User: The target is an SH3 domain-containing protein from Actinomadura.

Target sequence: MKTWQTAALAVPLITFSMLAPAQAEASQTARPRPVHTCRWNVIRVHDHHVLRVRTGPGRRFRVVGHLRHDARRVPGDCRKSRHGWVYLHRPKGWADGHFLRKVR

Starting nanobody, numbered sequentially along the chain: QVQLVESGGGLVQAGGSLRLSCAASGFTVSDALNYWYRQAPGKEREWVAAISPGGGSTRYADSVKGRFTISRDNAKNTVYLQMNSLKPEDTAVYYCNVLIPAPGDTSPEYWGQGTQVTVSA

Model: All structures here are computed, and every effect on binding is judged from those predictions rather than measured.

User: In the binder, what comes of changing serine 57 to valine and serine 107 to tyrosine?

Model: Predicted binding is greatly reduced. In the parent, the starting nanobody, Ser57 in CDR2 rests against target Met18. Ser107 in CDR3 pairs its backbone with target Val50 and hydrogen-bonds to target Arg52. The variant has no reliable pose, and neither change can be blamed alone.

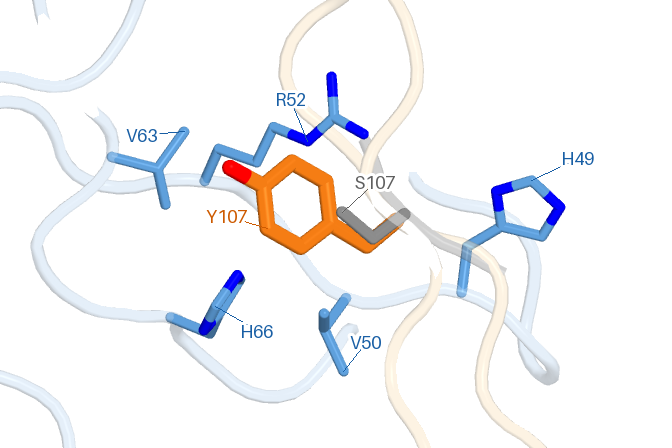
Serine 107 to tyrosine, overlaid on the parent's pose near target Val50 and Arg52, with the old side chain gray, the new one orange and target residues blue. The close-ups each come from a single predicted structure, whose polar contacts are dashed; the text goes by what most predictions agree on, which may be fewer bonds.

User: What about aspartate 105 to threonine and glutamate 109 to aspartate?

Model: The pair badly underperforms in silico and cannot be placed with confidence. In the parent's CDR3, Asp105 forms salt bridges with target Arg54 and Arg59, which neutral threonine cannot make. Glu109 pairs its backbone with target His48 and lies against target Val50, which a shorter aspartate may cover less well.

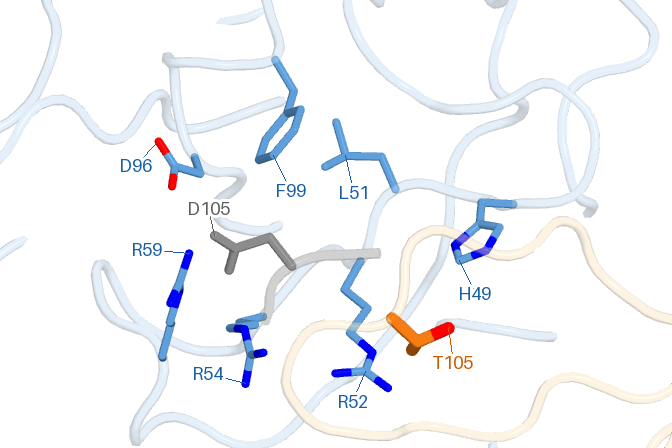
Aspartate 105 to threonine, overlaid on the parent's pose near target Arg54 and Arg59.

User: Next are serine 52 to valine and serine 57 to phenylalanine.

Model: This step ranks worse. Both CDR2 serines touch target Met18, but neither replacement keeps a steady contact, although hydrophobic side chains usually suit methionine. CDR3 also suffers: Gly104 loses its hydrogen bond to target Arg54, and Asp105 no longer packs against target Arg59 and Phe99.

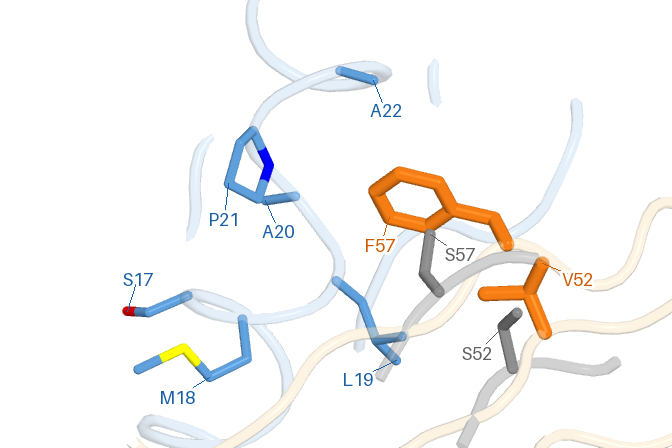
Serine 52 to valine and serine 57 to phenylalanine, with target residues Ser17 to Ala22.

User: And isoleucine 51 to leucine with glycine 104 to alanine?

Model: That is a large predicted loss, with no dependable pose. Ile51 in CDR2 only grazes target Met18, whereas the backbone of Gly104 hydrogen-bonds to target Arg52 and Arg54. Glycine may allow a loop shape that alanine resists, though the step does not separate the changes.

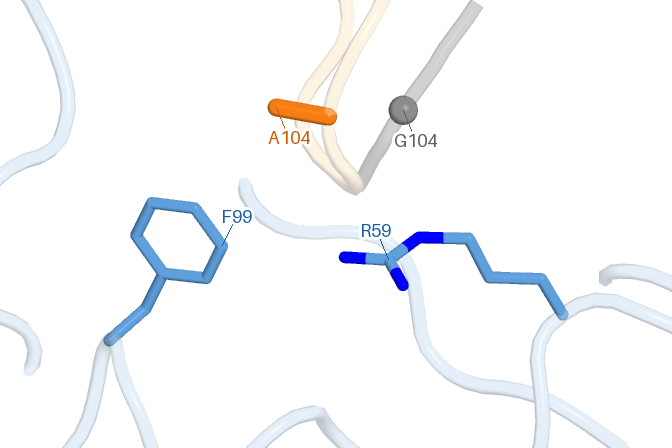
Glycine 104 to alanine, near target Arg59 and Phe99.

User: How does alanine 50 to phenylalanine fare with serine 107 to tyrosine?

Model: It ranks far worse. Ala50 in CDR2 contacts target Met18 in the parent, but the variant's placement is too uncertain to say what phenylalanine does. Tyr107 has now appeared in two poor variants, so its ring may fit badly beside target Val50 and Arg52.

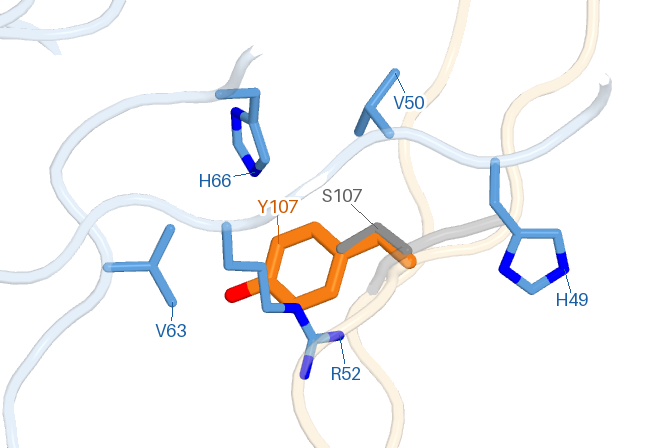
Serine 107 to tyrosine, overlaid on the parent's pose near target Val50, Arg52 and His66.

User: What does serine 52 to phenylalanine do alone?

Model: It is predicted to be damaging. The serine's contact with target Met18 gives way to an uncertain pose. The loss belongs to this one change, and the rigid ring may be hard to accommodate.

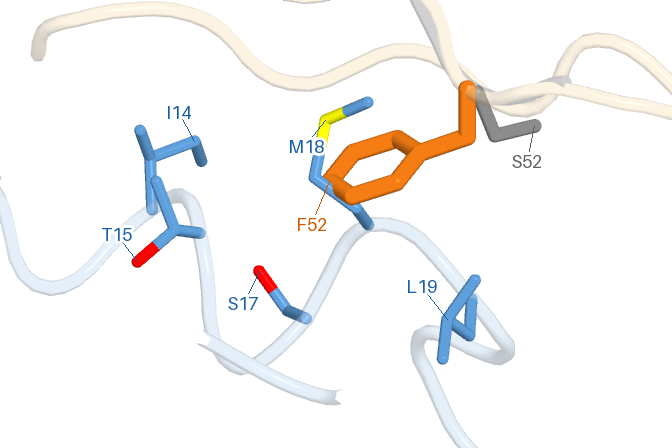
Serine 52 to phenylalanine, overlaid on the parent's pose near target Met18.

User: Then isoleucine 100 to valine and aspartate 105 to tyrosine?

Model: Predicted binding is reduced, and no pose is convincing. Ile100 in CDR3 just brushes target Arg52. Removing the charge of Asp105 seems the likelier cause, since tyrosine cannot replace its salt bridges to target Arg54 and Arg59.

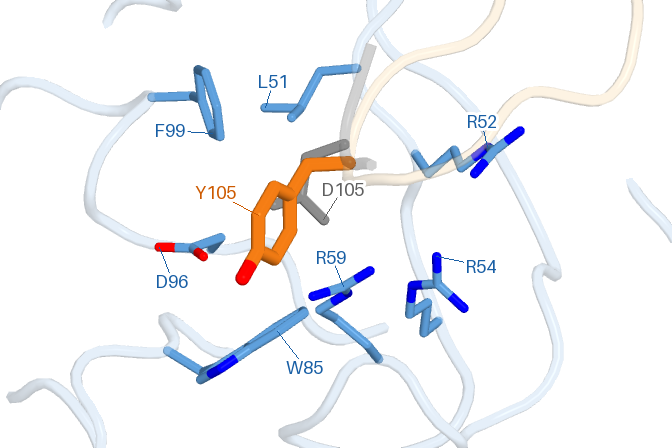
Aspartate 105 to tyrosine, among target Arg54, Arg59, Trp85 and Phe99.

User: What about isoleucine 51 to leucine and serine 107 to alanine?

Model: The predicted loss is large, with the binder's position unresolved. Alanine lacks the hydroxyl that Ser107 offers target Arg52, which suggests a need for a hydrogen-bond acceptor. But Leu51, replacing a marginal contact with target Met18, also features in an earlier poor variant.

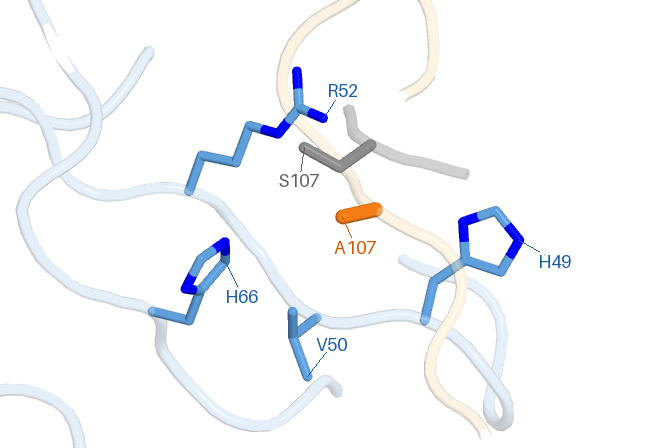
Serine 107 to alanine, beside target Val50 and Arg52.

User: Suppose serine 107 goes to aspartate and glutamate 109 to aspartate.

Model: The variant ranks far worse and has no trustworthy pose. These positions pair their backbones with target Val50 and His48 in the parent. An acid at 107 could suit target Arg52, so suspicion leans toward Asp109, now in its second poor variant.

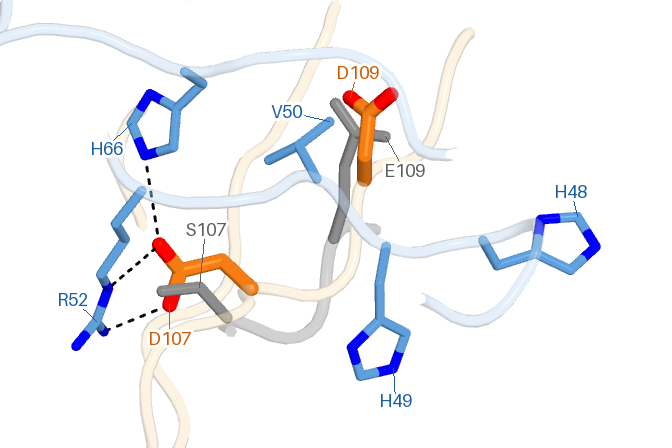
Serine 107 to aspartate and glutamate 109 to aspartate, along target His48, Val50 and Arg52.

User: And leucine 33 to methionine with serine 107 to arginine?

Model: Together they are predicted to be very damaging, leaving the pose in doubt. Leu33 in CDR1 sits against target Met18, and methionine is a mild substitute. Arg107 would put a positive charge where serine bonds to target Arg52, so repulsion is plausible.

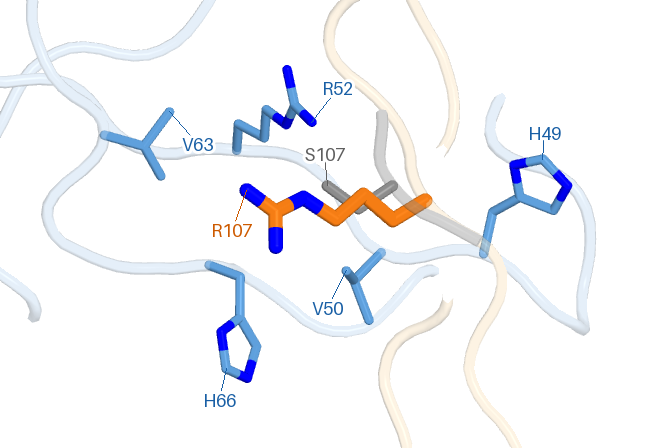
Serine 107 to arginine, near target Arg52 and His66.

User: What happens with leucine 99 to tyrosine and glycine 104 to serine?

Model: Predicted binding falls sharply, and no clear pose emerges. Leu99 in CDR3 lies against target Val50 and His66, where tyrosine may be too bulky. Serine could also restrict the backbone that Gly104 presents to target Arg52 and Arg54.

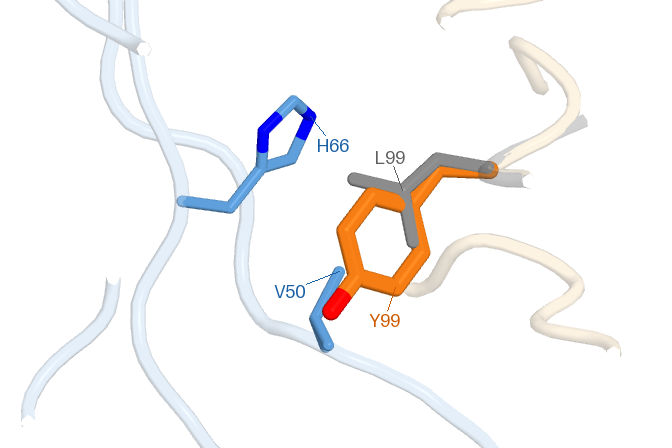
Leucine 99 to tyrosine, overlaid on the parent's pose beside target Val50 and His66.

User: How about alanine 102 to aspartate alone?

Model: It underperforms heavily in silico, without a credible pose. Ala102 in CDR3 hydrogen-bonds to target Arg52 through its backbone, which does not explain the loss. A nearby arginine evidently does not guarantee that an acid helps.

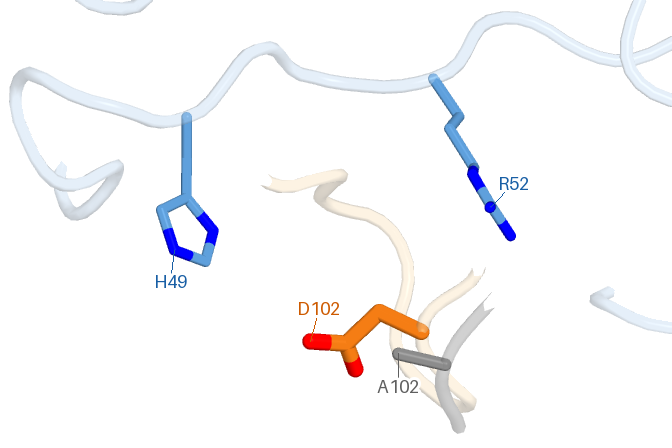
Alanine 102 to aspartate, near target His49 and Arg52.

User: Next come serine 107 to aspartate and proline 108 to glutamate.

Model: Predicted binding is improved, and this variant becomes the parent. Asp107 keeps the backbone pairing with target Val50, forms a salt bridge with target Arg52 and adds a hydrogen bond to target His66. Glu108 lies against target His49, as proline did. The pose shifts, costing Ala102 and Gly104 their backbone bonds to the target. The salt bridge is an appealing explanation, but Asp107 fared poorly alongside Asp109, so its partner change matters.

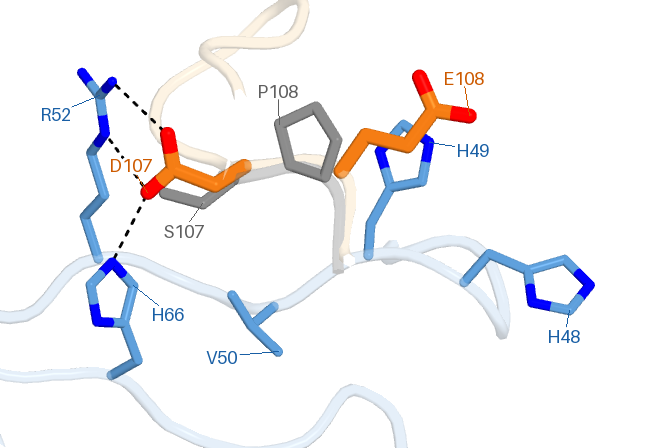
Serine 107 to aspartate and proline 108 to glutamate, with target His49, Val50, Arg52 and His66.

User: From there, what of serine 52 to leucine and aspartate 105 to glutamate?

Model: This is a predicted gain, and both changes carry forward. Binder position 52 has no steady contact before or after. Glu105 gives up a salt bridge to target Arg52 but keeps those to Arg54 and Arg59, and its longer side chain lies against target Arg59, Trp85 and Phe99. As the pose adjusts, Ala102 and Gly104 regain their bonds to target Arg52. The extra reach probably helps, though it is not tested alone.

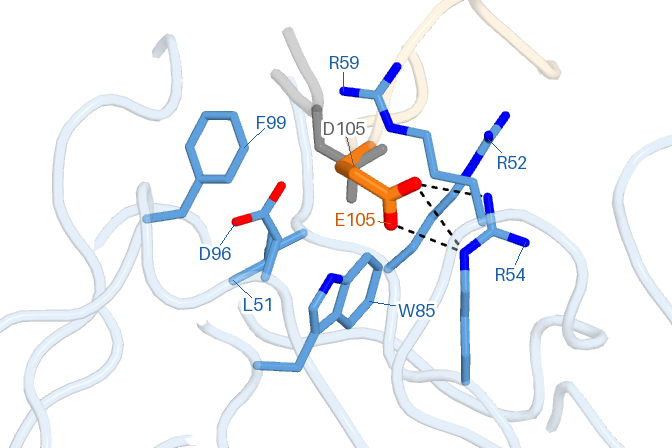
Aspartate 105 to glutamate, among target Arg54, Arg59, Trp85 and Phe99.

User: And glycine 54 to histidine with threonine 106 to arginine?

Model: That ranks worse, so the parent stays. Position 54 in CDR2 has no stable contact either way. Thr106 nestles among target Val45, His49, Val50 and Leu51 and hydrogen-bonds to His49. Arginine reaches target Phe99 but loses Val50, Leu51 and that bond, suggesting the site prefers a compact polar residue.

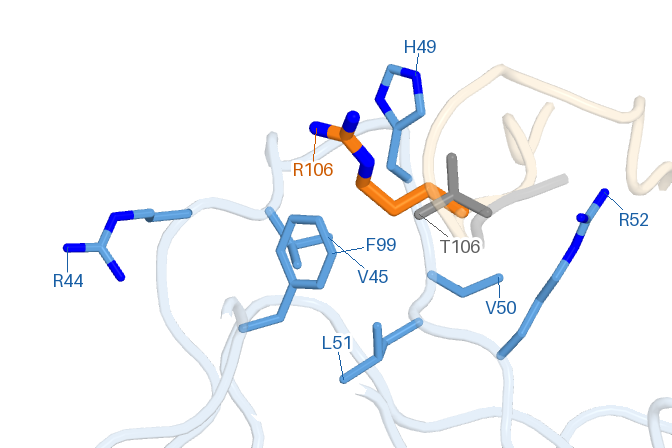
Threonine 106 to arginine, near target Val45, His49, Leu51 and Phe99.

User: What about leucine 33 to serine and glutamate 105 to arginine?

Model: The predicted loss is severe, and the pose becomes unreliable. Leu33 only skims target His66 in this parent. The likelier cause is charge reversal at 105, which would turn salt bridges with target Arg54 and Arg59 into repulsion.

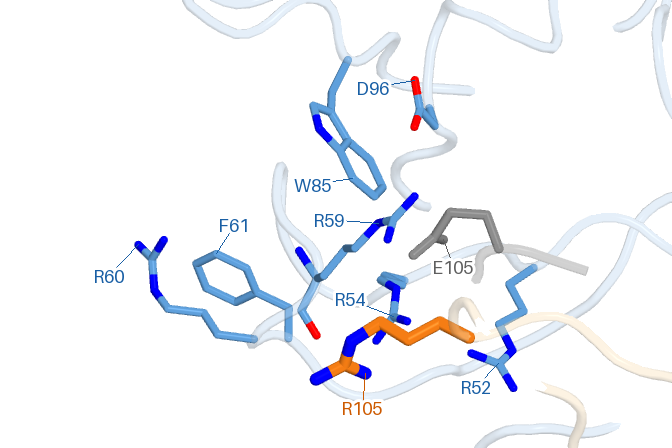
Glutamate 105 to arginine, overlaid on the parent's pose near target Arg54 and Arg59.

User: What does leucine 99 to alanine do alone?

Model: It outperforms the parent in silico and replaces it. Ala99 drops the contact with target Val50 but keeps His66. In the shifted pose, binder Leu33 settles against target Val64 and His66, and binder Tyr35 hydrogen-bonds to His66. The smaller side chain seems to let these neighbours approach, consistent with the poor Tyr99 variant.

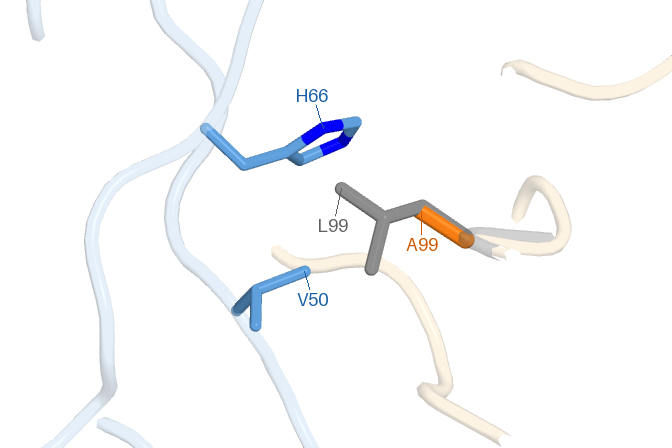
Leucine 99 to alanine beside target Val50 and His66, with the old binder overlaid on the new pose.

User: How do glutamate 105 to aspartate and aspartate 107 to glutamate fare?

Model: They rank far worse, despite preserving both charges. Glu107 makes the same contacts as aspartate. Asp105 trades its salt bridge with target Arg59 for one with Arg52 and leaves target Trp85, Asp96 and Phe99. The pose moves, and Ala102 and Gly104 lose their bonds to target Arg52. This points toward the shortening at 105, although Glu107 may contribute.

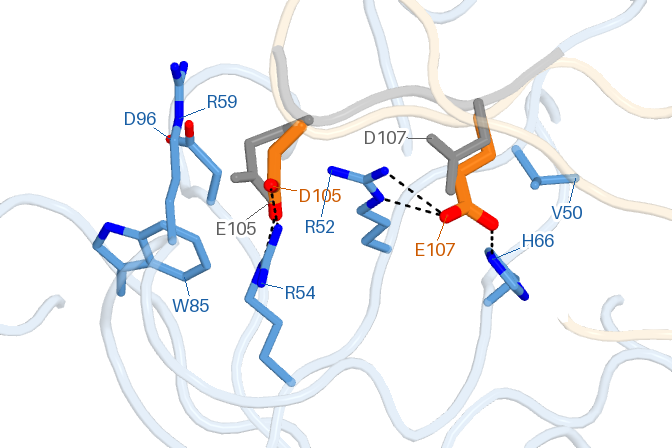
Glutamate 105 to aspartate and aspartate 107 to glutamate, with target Arg52, Arg54, Arg59 and His66.

User: And leucine 33 to tyrosine with glutamate 109 to glutamine?

Model: The pair is predicted to be advantageous and is kept. With another shift in pose, Tyr33 contacts target Val63 and His66, where leucine touched Val64 and His66. Gln109 retains the backbone pairing with target His48 and the contact with Val50, but loses a salt bridge to target Arg68. That bridge appears dispensable, and the aromatic ring may suit His66, but neither change is isolated.

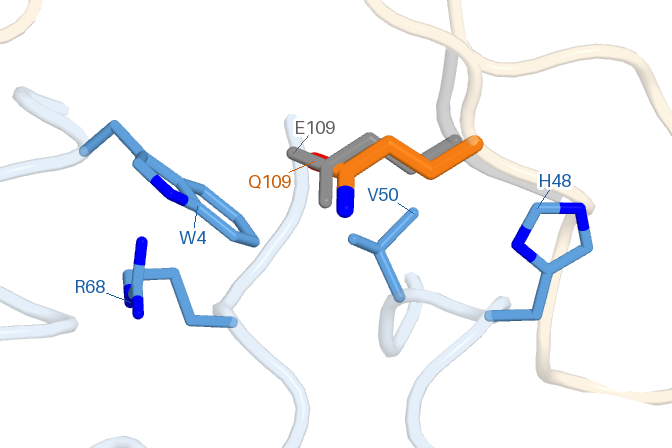
Glutamate 109 to glutamine, near target His48, Val50 and Arg68.

User: Which design is best overall?

Model: The one from that step, which ranks far better than the start and has a confidently predicted interface. It carries Tyr33, Leu52, Ala99, Glu105, Asp107, Glu108 and Gln109.

Final sequence: QVQLVESGGGLVQAGGSLRLSCAASGFTVSDAYNYWYRQAPGKEREWVAAILPGGGSTRYADSVKGRFTISRDNAKNTVYLQMNSLKPEDTAVYYCNVAIPAPGETDEQYWGQGTQVTVSA

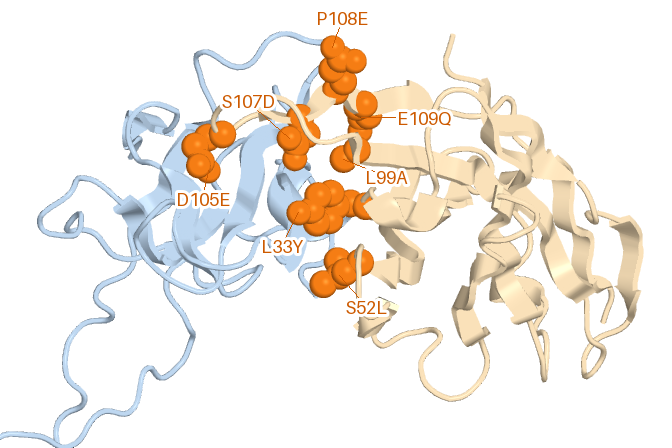
The final complex, with the target pale blue, the binder pale orange and side chains that differ from the start as orange spheres.

User: What does this target want from a binder?

Model: The predictions favor a CDR3 that runs along the target's edge, with binder positions 105, 107 and 109 pairing their backbones with target Arg52, Val50 and His48. Glutamate at 105 reaches target Arg54, Arg59, Trp85 and Phe99, while aspartate at 107, introduced with Glu108, engages target Arg52 and His66. Between them, a compact threonine at 106 suits target Val45 and His49. At 109, length appears to matter more than charge.

Around target His66, they favor a small residue at binder position 99, with Tyr33 and Tyr35 alongside. Binder Leu52 ends up against target Val64, and the early contacts with target Met18 are absent from the final interface.

They disfavor aspartate at 102 and phenylalanine at 52. On the weaker evidence of paired changes, it also seems best to avoid replacing Gly104, removing the acid at 105, putting arginine at 105, 106 or 107, placing tyrosine at 99 or 107, or shortening 109 to aspartate.